Nanobody mutations against a Peronosporaceae polyprotein

A leucine at the tip of a helix, just before a loop carrying a glutamate, marked one edge of the site studied here. The rest included a short strand and further helical surface, with both hydrophobic and charged side chains. The target was a polyprotein from Peronosporaceae, possibly a single domain of it, and the binder was a 126-residue nanobody. All structures and outcomes were computed, so every statement about binding is a prediction and none is a measurement.

Target sequence: MTPRLHEFKMDAGTAMAKHLNAFDELVVGIQKLGEPVDEARQLVVLLNSLPAEYELISSIIENAKDITLTEVKEKLLKECERL

Starting nanobody: DVQLVESGGGLVQAGGSLRLSCAASGFTFSDHAMYWGRQAPGKGREWVSGISADGKKTAYASSVKGRFTISRDNAKNTLYLQMNNLKPEDTALYYCVKLKSDPSSSSSLLGLLFYWGQGTQVTVSS

Predicted starting complex, target first:
Amino acid sequence: MTPRLHEFKMDAGTAMAKHLNAFDELVVGIQKLGEPVDEARQLVVLLNSLPAEYELISSIIENAKDITLTEVKEKLLKECERL
Amino acid sequence: DVQLVESGGGLVQAGGSLRLSCAASGFTFSDHAMYWGRQAPGKGREWVSGISADGKKTAYASSVKGRFTISRDNAKNTLYLQMNNLKPEDTALYYCVKLKSDPSSSSSLLGLLFYWGQGTQVTVSS
């Protein structure tokens, strides 16, 4: 019997700032173990963690050239305010 | 087949201690970092702690740092979590977690995938 596979996901009703803090703790924790997590991988994990209402902004971010993780977090915080 | 089997949970009073174990099989345990996660009632899953493959590096979520200690015994393929000074907010189903080393995907969007065991229940009464 295979153990269950799960992705890091945003909880329903959670504030974006709280979700971003949980993401940062996960990434820092992995990096402290000596496991590199480059910015491209961090971006994929963060965007995949978001619920359906962020699908449009996630698509825009995925197609953006040279966007930084810091800029992505800023855009997500602003989008949360609009929602 | 990756297998992760947690044990050692139970009911304990606030301030008490428990030691969780995870028996791992189906992969070369000593080649992989391992993690503990938990899920409190009505909440999503939360990472708790991680330990490097050789056991020399550890990391903790801020909510448990100083109270919980992760360790491993690579000869026994076993991961441990010593939990001290337990609080009611530590009540959760606790999971042994392995990061999937080769993320599988046929799509352009890849997330971090984790193998999670079935969990062991920890209940902390006040």

Residues were numbered sequentially along each chain, without an antibody numbering scheme. A script chose the mutations, and each candidate was made from and compared with the parent, meaning the best design up to that point. The starting nanobody could not be placed on the target with confidence.

The first candidate carried L112Y/Y115I, exchanging a leucine for an aromatic ring and a ring for a branched side chain in CDR3. Neither old residue had reliable contacts. With these mutations, the binder was predicted to hold the target more loosely than the parent did. The candidate also lacked a dependable pose, so the comparison was uncertain and had no structural explanation. The starting design remained the parent.

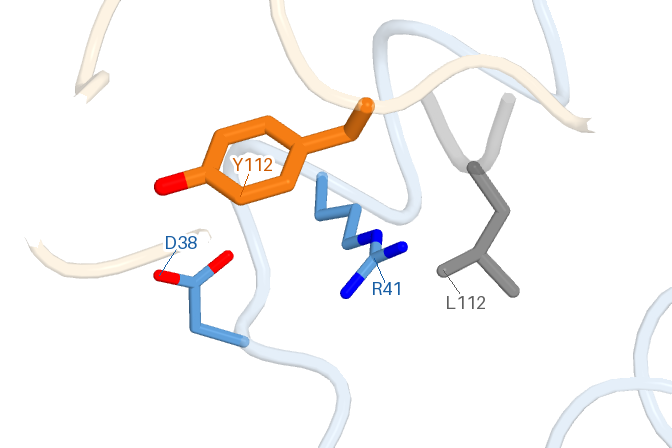
L112Y near target D38 and R41, with the old binder overlaid on the new pose, the old side chain in gray, the new one in orange and target residues in blue. These views use one predicted model apiece and draw its polar contacts as dashes; the description keeps to bonds found in a majority of the models.

A33H replaced a small CDR1 alanine, which likewise had no assignable contacts, with histidine. Predicted affinity improved. A confident pose emerged, with binder H33 resting against target L33, the leucine at the helix tip. The ring probably offered that leucine a surface that a methyl group could not. A33H was carried forward.

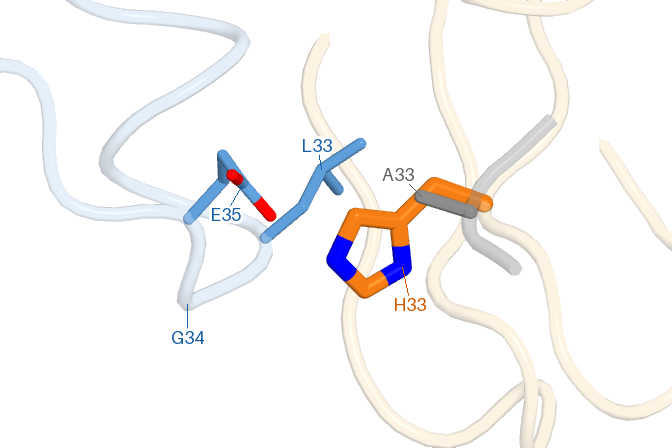
A33H with target L33, G34 and E35.

I51V/S52N/L99K combined two CDR2 mutations with one in CDR3. Binder I51 and S52 had only grazed target L33, and binder L99 had no consistent partner. Modelled binding surpassed that of the parent. Binder V51 still only grazed the leucine, but N52 packed against it, and K99 formed a salt bridge with target E35 despite lying near the positive target R41. Elsewhere, binder R45 gained a hydrogen bond to target H6, and binder L112 paired its backbone with that of target F8. The salt bridge and closer packing were both plausible contributors, though no mutation could be credited alone. All three were kept.

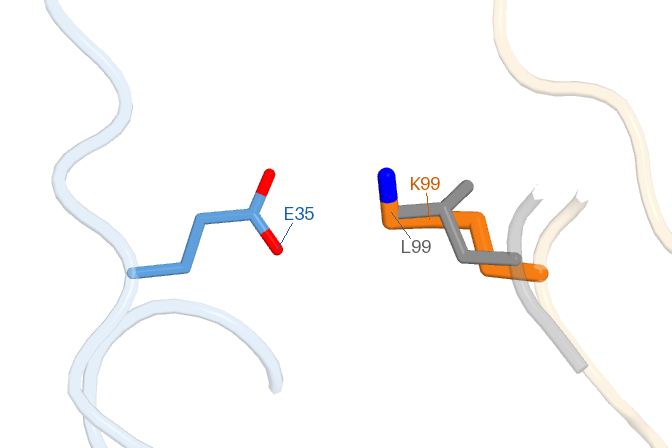
L99K with target E35.

L112Q put a polar amide in CDR3, where the leucine had packed against target L26 and V45 while hydrogen bonding through its backbone to target F8. The mutation was computed to be strongly unfavorable. No trustworthy pose remained. Glutamine could in principle make the same backbone bond, so the likelier cause was the loss of a hydrophobic side chain against nonpolar helix residues. The parent stood.

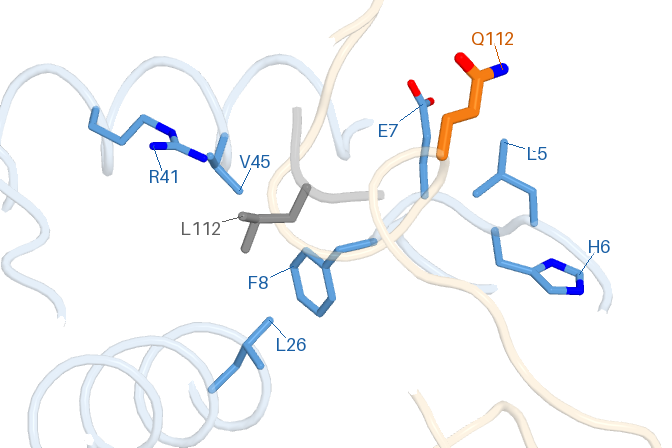
L112Q, overlaid on the earlier design's pose, with target L5, H6, E7, F8, L26, R41 and V45.

H33R exchanged the CDR1 histidine that lay against target L33 for a long, positive arginine. Our model estimated that this greatly diminished binding. The binder could no longer be placed confidently. Although target E35 was nearby as a possible charge partner, the position seemed to suit a compact ring better than a flexible, charged chain. Histidine was retained.

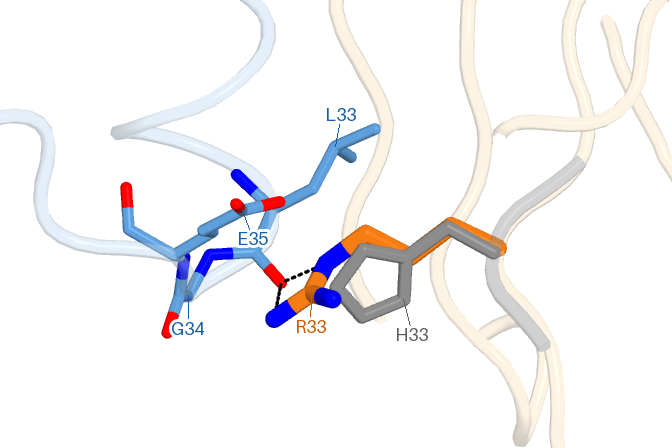
H33R with target L33, G34 and E35.

L113I moved the branch point of a CDR3 side chain that had packed on target L5 and E7 in the strand. Once this mutation was made, the binder was expected to grip more tightly than the parent. Binder I113 touched the same residues, and the backbone of binder S108 gained a hydrogen bond to target R41. Beta-branched residues favor extended backbones, so isoleucine may have steadied this stretch alongside the target strand. This candidate became the parent.

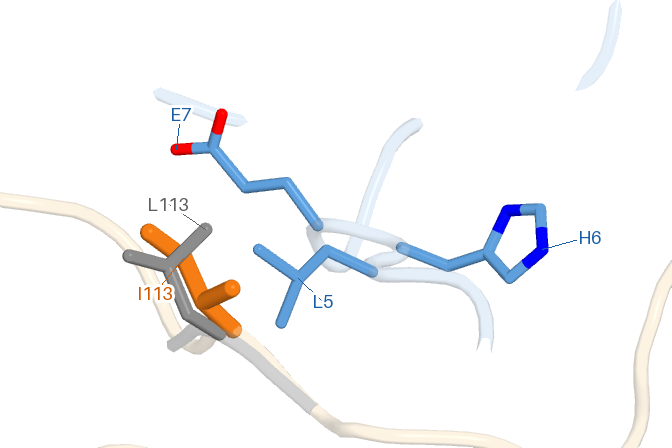
L113I with target L5, H6 and E7.

L110R placed an arginine in CDR3, where the leucine had only brushed target R41, V44 and V45. The computed affinity was better than the parent's. Binder R110 hydrogen bonded through its backbone to target R41, as did binder S107. Meanwhile, binder S108 lost its bond to that arginine and binder L112 lost packing on target I30. The loop appeared to have resettled, but backbone bonds did not explain why arginine in particular helped. L110R was carried forward.

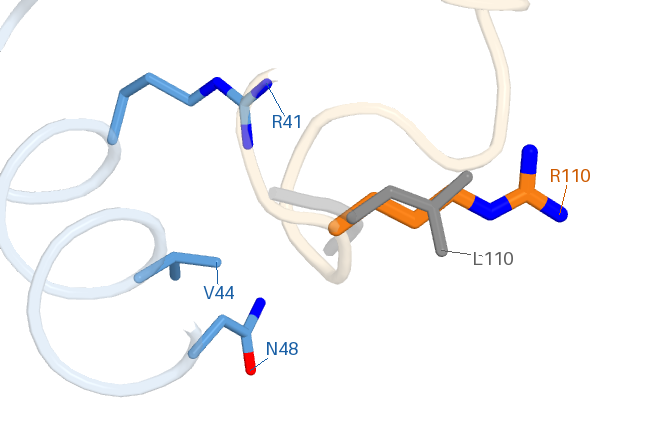
L110R with target R41, V44 and N48.

N52T swapped the CDR2 asparagine that packed on target L33 for threonine. Predicted binding trailed that of the parent by a wide margin. The candidate had no reliable pose. Serine at this position had hardly reached the leucine, so the longer asparagine may have fitted better than either short hydroxyl side chain, or it may have supported the shape of the loop. Asparagine stayed.

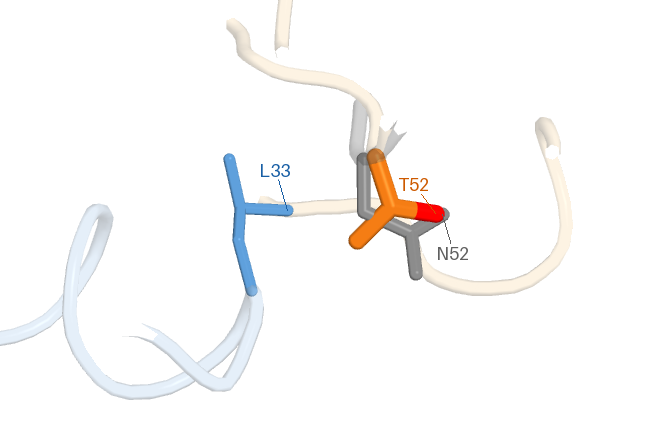
N52T with target L33.

A59L enlarged a CDR2 alanine that sat against target G29 and K32. The calculation rated the mutation highly unfavorable for binding. Confidence in the pose was lost. A glycine in a helix lets a partner approach very closely, and leucine probably needed more room than this spot allowed. The parent was unchanged.

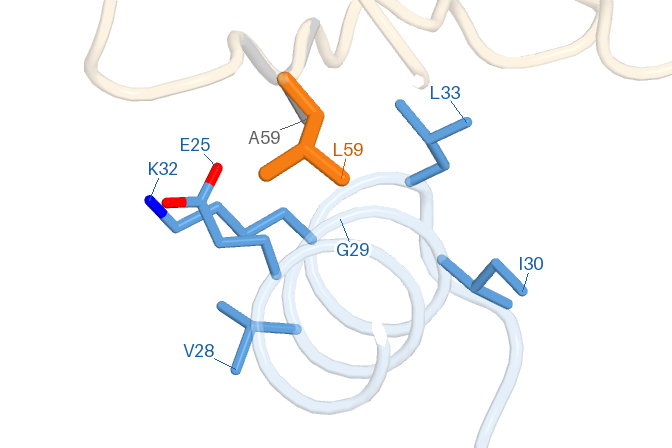
A59L, overlaid on the earlier design's pose, with target E25, V28, G29, I30, K32 and L33.

H33N/K99I altered the CDR1 histidine on target L33 together with the CDR3 lysine that formed the salt bridge to target E35. The model estimated a large drop in binding. Binder N33 still packed on the leucine and added a hydrogen bond to target E35, while binder I99 and Y35 packed on target I30 and binder F114 on target F8. However, the salt bridge was gone, as were the packing of binder R45 on target H6, that of binder A59 on target G29, and the backbone bond from binder S62 to target E25. The new contacts seemed a poor exchange for the charge pair and the original seating, although the two mutations could not be separated. Neither was kept.

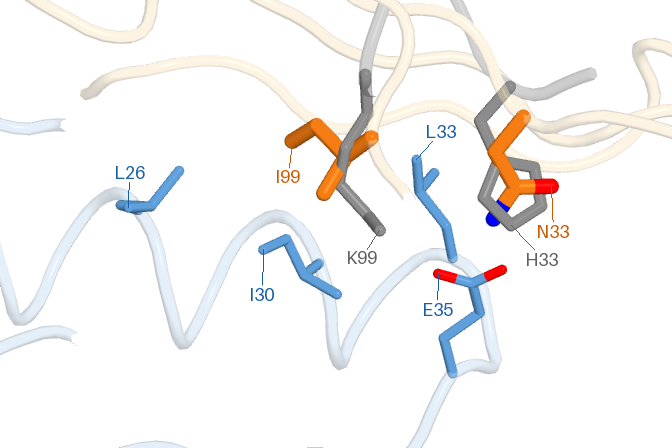
H33N/K99I with target L26, I30, L33 and E35.

V51I/Y115D restored the original isoleucine in CDR2 and put an acid in CDR3. Binder V51 had been in slight contact with target L33, and binder Y115 had covered target P3 and L5. With both mutations in place, the predicted grip was much looser than the parent's. No confident pose was found. A short, charged aspartate against nonpolar residues was the likelier problem, since I51 had been present in an earlier well-defined complex, but this candidate could not settle the matter. It was set aside.

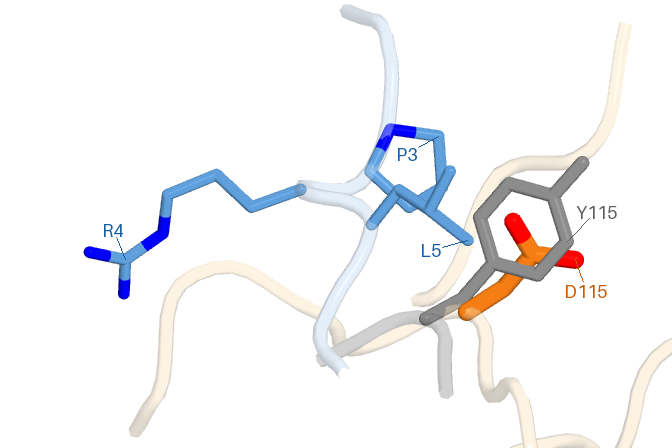
Y115D with target P3, R4 and L5.

Y115N changed only that tyrosine over target P3 and L5, this time to a neutral amide. Modelled affinity was severely compromised. Binder N115 still touched target L5 but no longer packed on the proline, and binder S107 lost its backbone bond to target R41. Charge was therefore not needed for a loss here, which suggested that the broad ring mattered for spanning both residues. Tyrosine was retained.

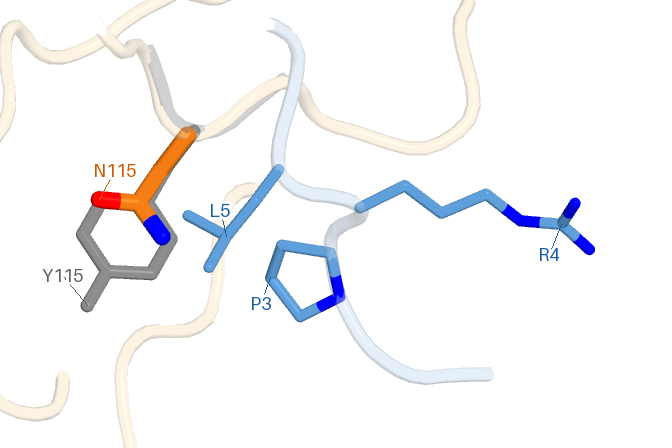
Y115N with target P3, R4 and L5.

P103T/I113Y made two mutations in CDR3. Binder P103 had no lasting contact with the target, while binder I113 had packed on target L5 and E7. Computed binding exceeded that of the parent. Binder T103 also stayed clear of the target, but Y113 preserved the packing and added a hydrogen bond to target E7. Binder K99 gained packing on target I30 and E35, and binder R110 on target V44, while backbone bonds from binder S107 to target R41 and from binder G111 to target E7 disappeared. Tyrosine plausibly suited a spot offering both a nonpolar surface and a carboxylate, though removing the proline might also have helped the loop adjust. Both mutations were carried forward.

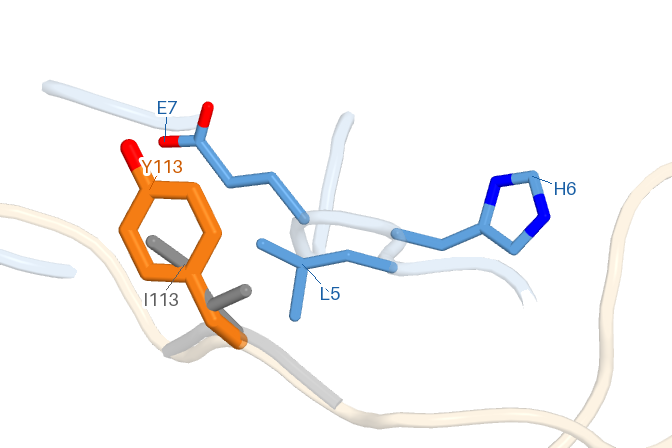
I113Y with target L5, H6 and E7.

Y35D replaced another CDR1 residue that packed on target L33, exchanging its ring for a carboxylate. The predicted effect on binding was very unfavorable. The complex no longer had a dependable pose. Aspartate probably left the leucine poorly covered, and its charge may have been repelled by target E35. The parent was kept.

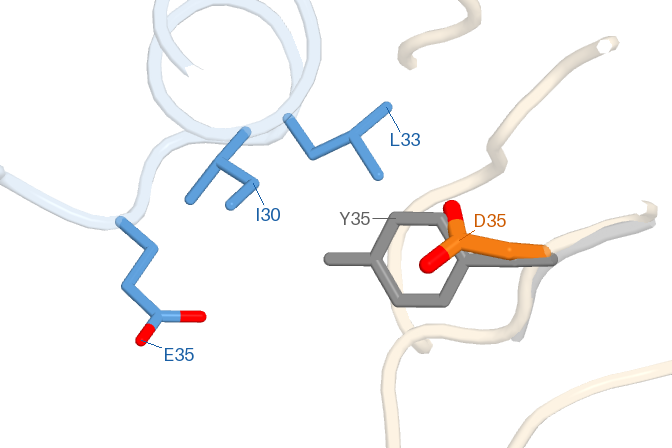
Y35D, overlaid on the earlier design's pose, with target I30, L33 and E35.

H33M/D102W introduced hydrophobic side chains in CDR1 and CDR3. Binder H33 had rested on target L33, and binder D102 had formed a salt bridge with target R41 while lying near the like-charged target E35. Our model estimated that the pair sharply reduced binding. Binder M33 packed on target L33, G34 and E35, and binder W102 on target V37 and R41. Binder A59 also reached target L33, and binder L112 gained packing on target F8 and I30. Against this, the salt bridge was lost, along with backbone bonds from binder S62 to target E25 and from binder R110 to target R41, and the packing of binder K99 on target E35. Extra packing apparently did not repay the lost polar contacts, though neither mutation was tested alone. The candidate was dropped.

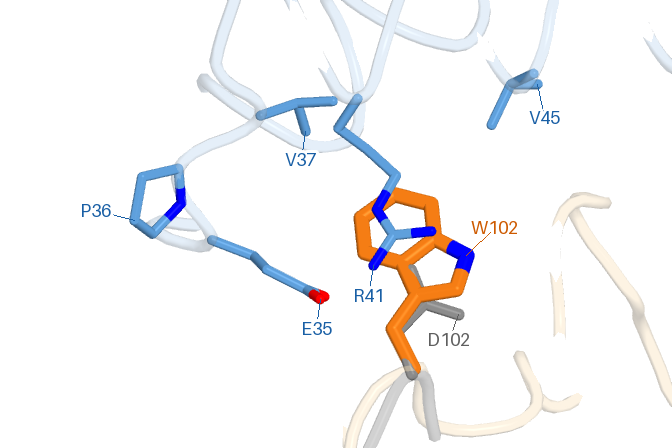
D102W with target E35, P36, V37, R41 and V45.

Y35D/G111P/Y113R combined one CDR1 mutation with two in CDR3. Binder Y35 had packed on target L33, the backbone of binder G111 had bonded to target R41, and binder Y113 had packed on target L5 and E7 and hydrogen bonded to the latter. Once these were made, the binder was predicted to hold on far more weakly than the parent. It could not be positioned with confidence. Y35D alone had already produced such a result, so little could be learned about the other two, although proline would restrict a backbone that had been making contact. None was kept.

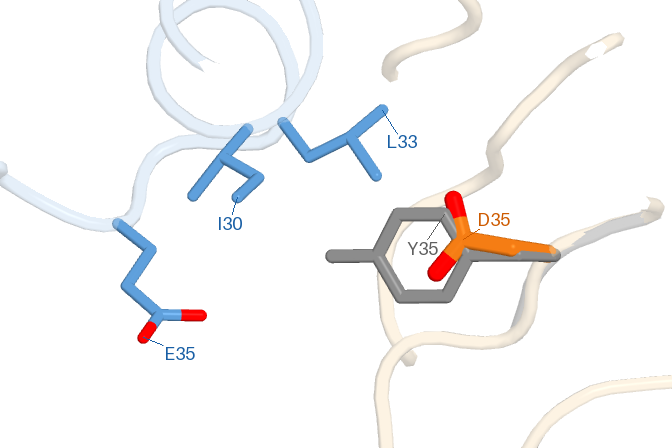
Y35D, overlaid on the earlier design's pose, with target I30, L33 and E35.

The best design overall was the P103T/I113Y candidate, which differed from the start by A33H/I51V/S52N/L99K/P103T/L110R/L113Y. It had a confident interface and was predicted to bind far better than the starting nanobody.

Final nanobody: DVQLVESGGGLVQAGGSLRLSCAASGFTFSDHHMYWGRQAPGKGREWVSGVNADGKKTAYASSVKGRFTISRDNAKNTLYLQMNNLKPEDTALYYCVKKKSDTSSSSSLRGLYFYWGQGTQVTVSS

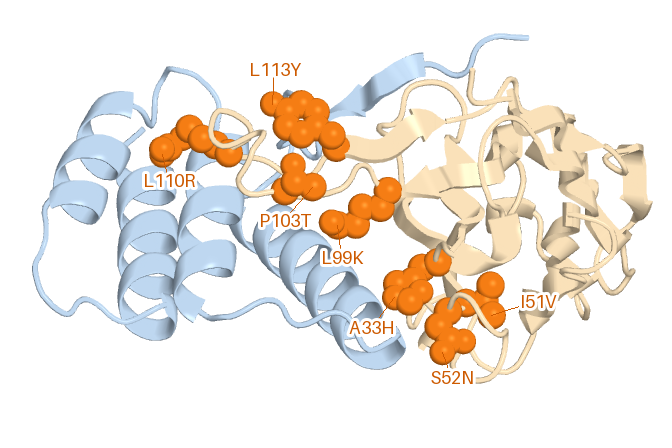
The whole final complex, with the target in pale blue, the binder in pale orange and side chains that differ from the start as orange spheres.

Taken together, the predictions favored a binder that ran alongside the target strand and enclosed the leucine at the helix tip. Binder L112, F114 and W116 paired their backbones with target F8, H6 and R4. Along that stretch, the preferred side chains were leucine at binder 112 against target L26 and V45, tyrosine at 113 to cover target L5 and bond to E7, and tyrosine at 115 across target P3 and L5. Around target L33, they were binder H33, Y35 and N52, with a small alanine at binder 59 facing target G29. Complementary charges completed the interface, with binder K99 meeting target E35, binder D102 meeting target R41 and, in the final model, binder R110 meeting target E62.

The predictions argued against a polar amide at binder 112, short polar or acidic residues in place of the tyrosines at 35 and 115, arginine at 33, threonine at 52 and bulk at 59. Less certainly, because those mutations came in pairs, they also disfavored giving up the salt bridges at binder 99 and 102 for more hydrophobic packing.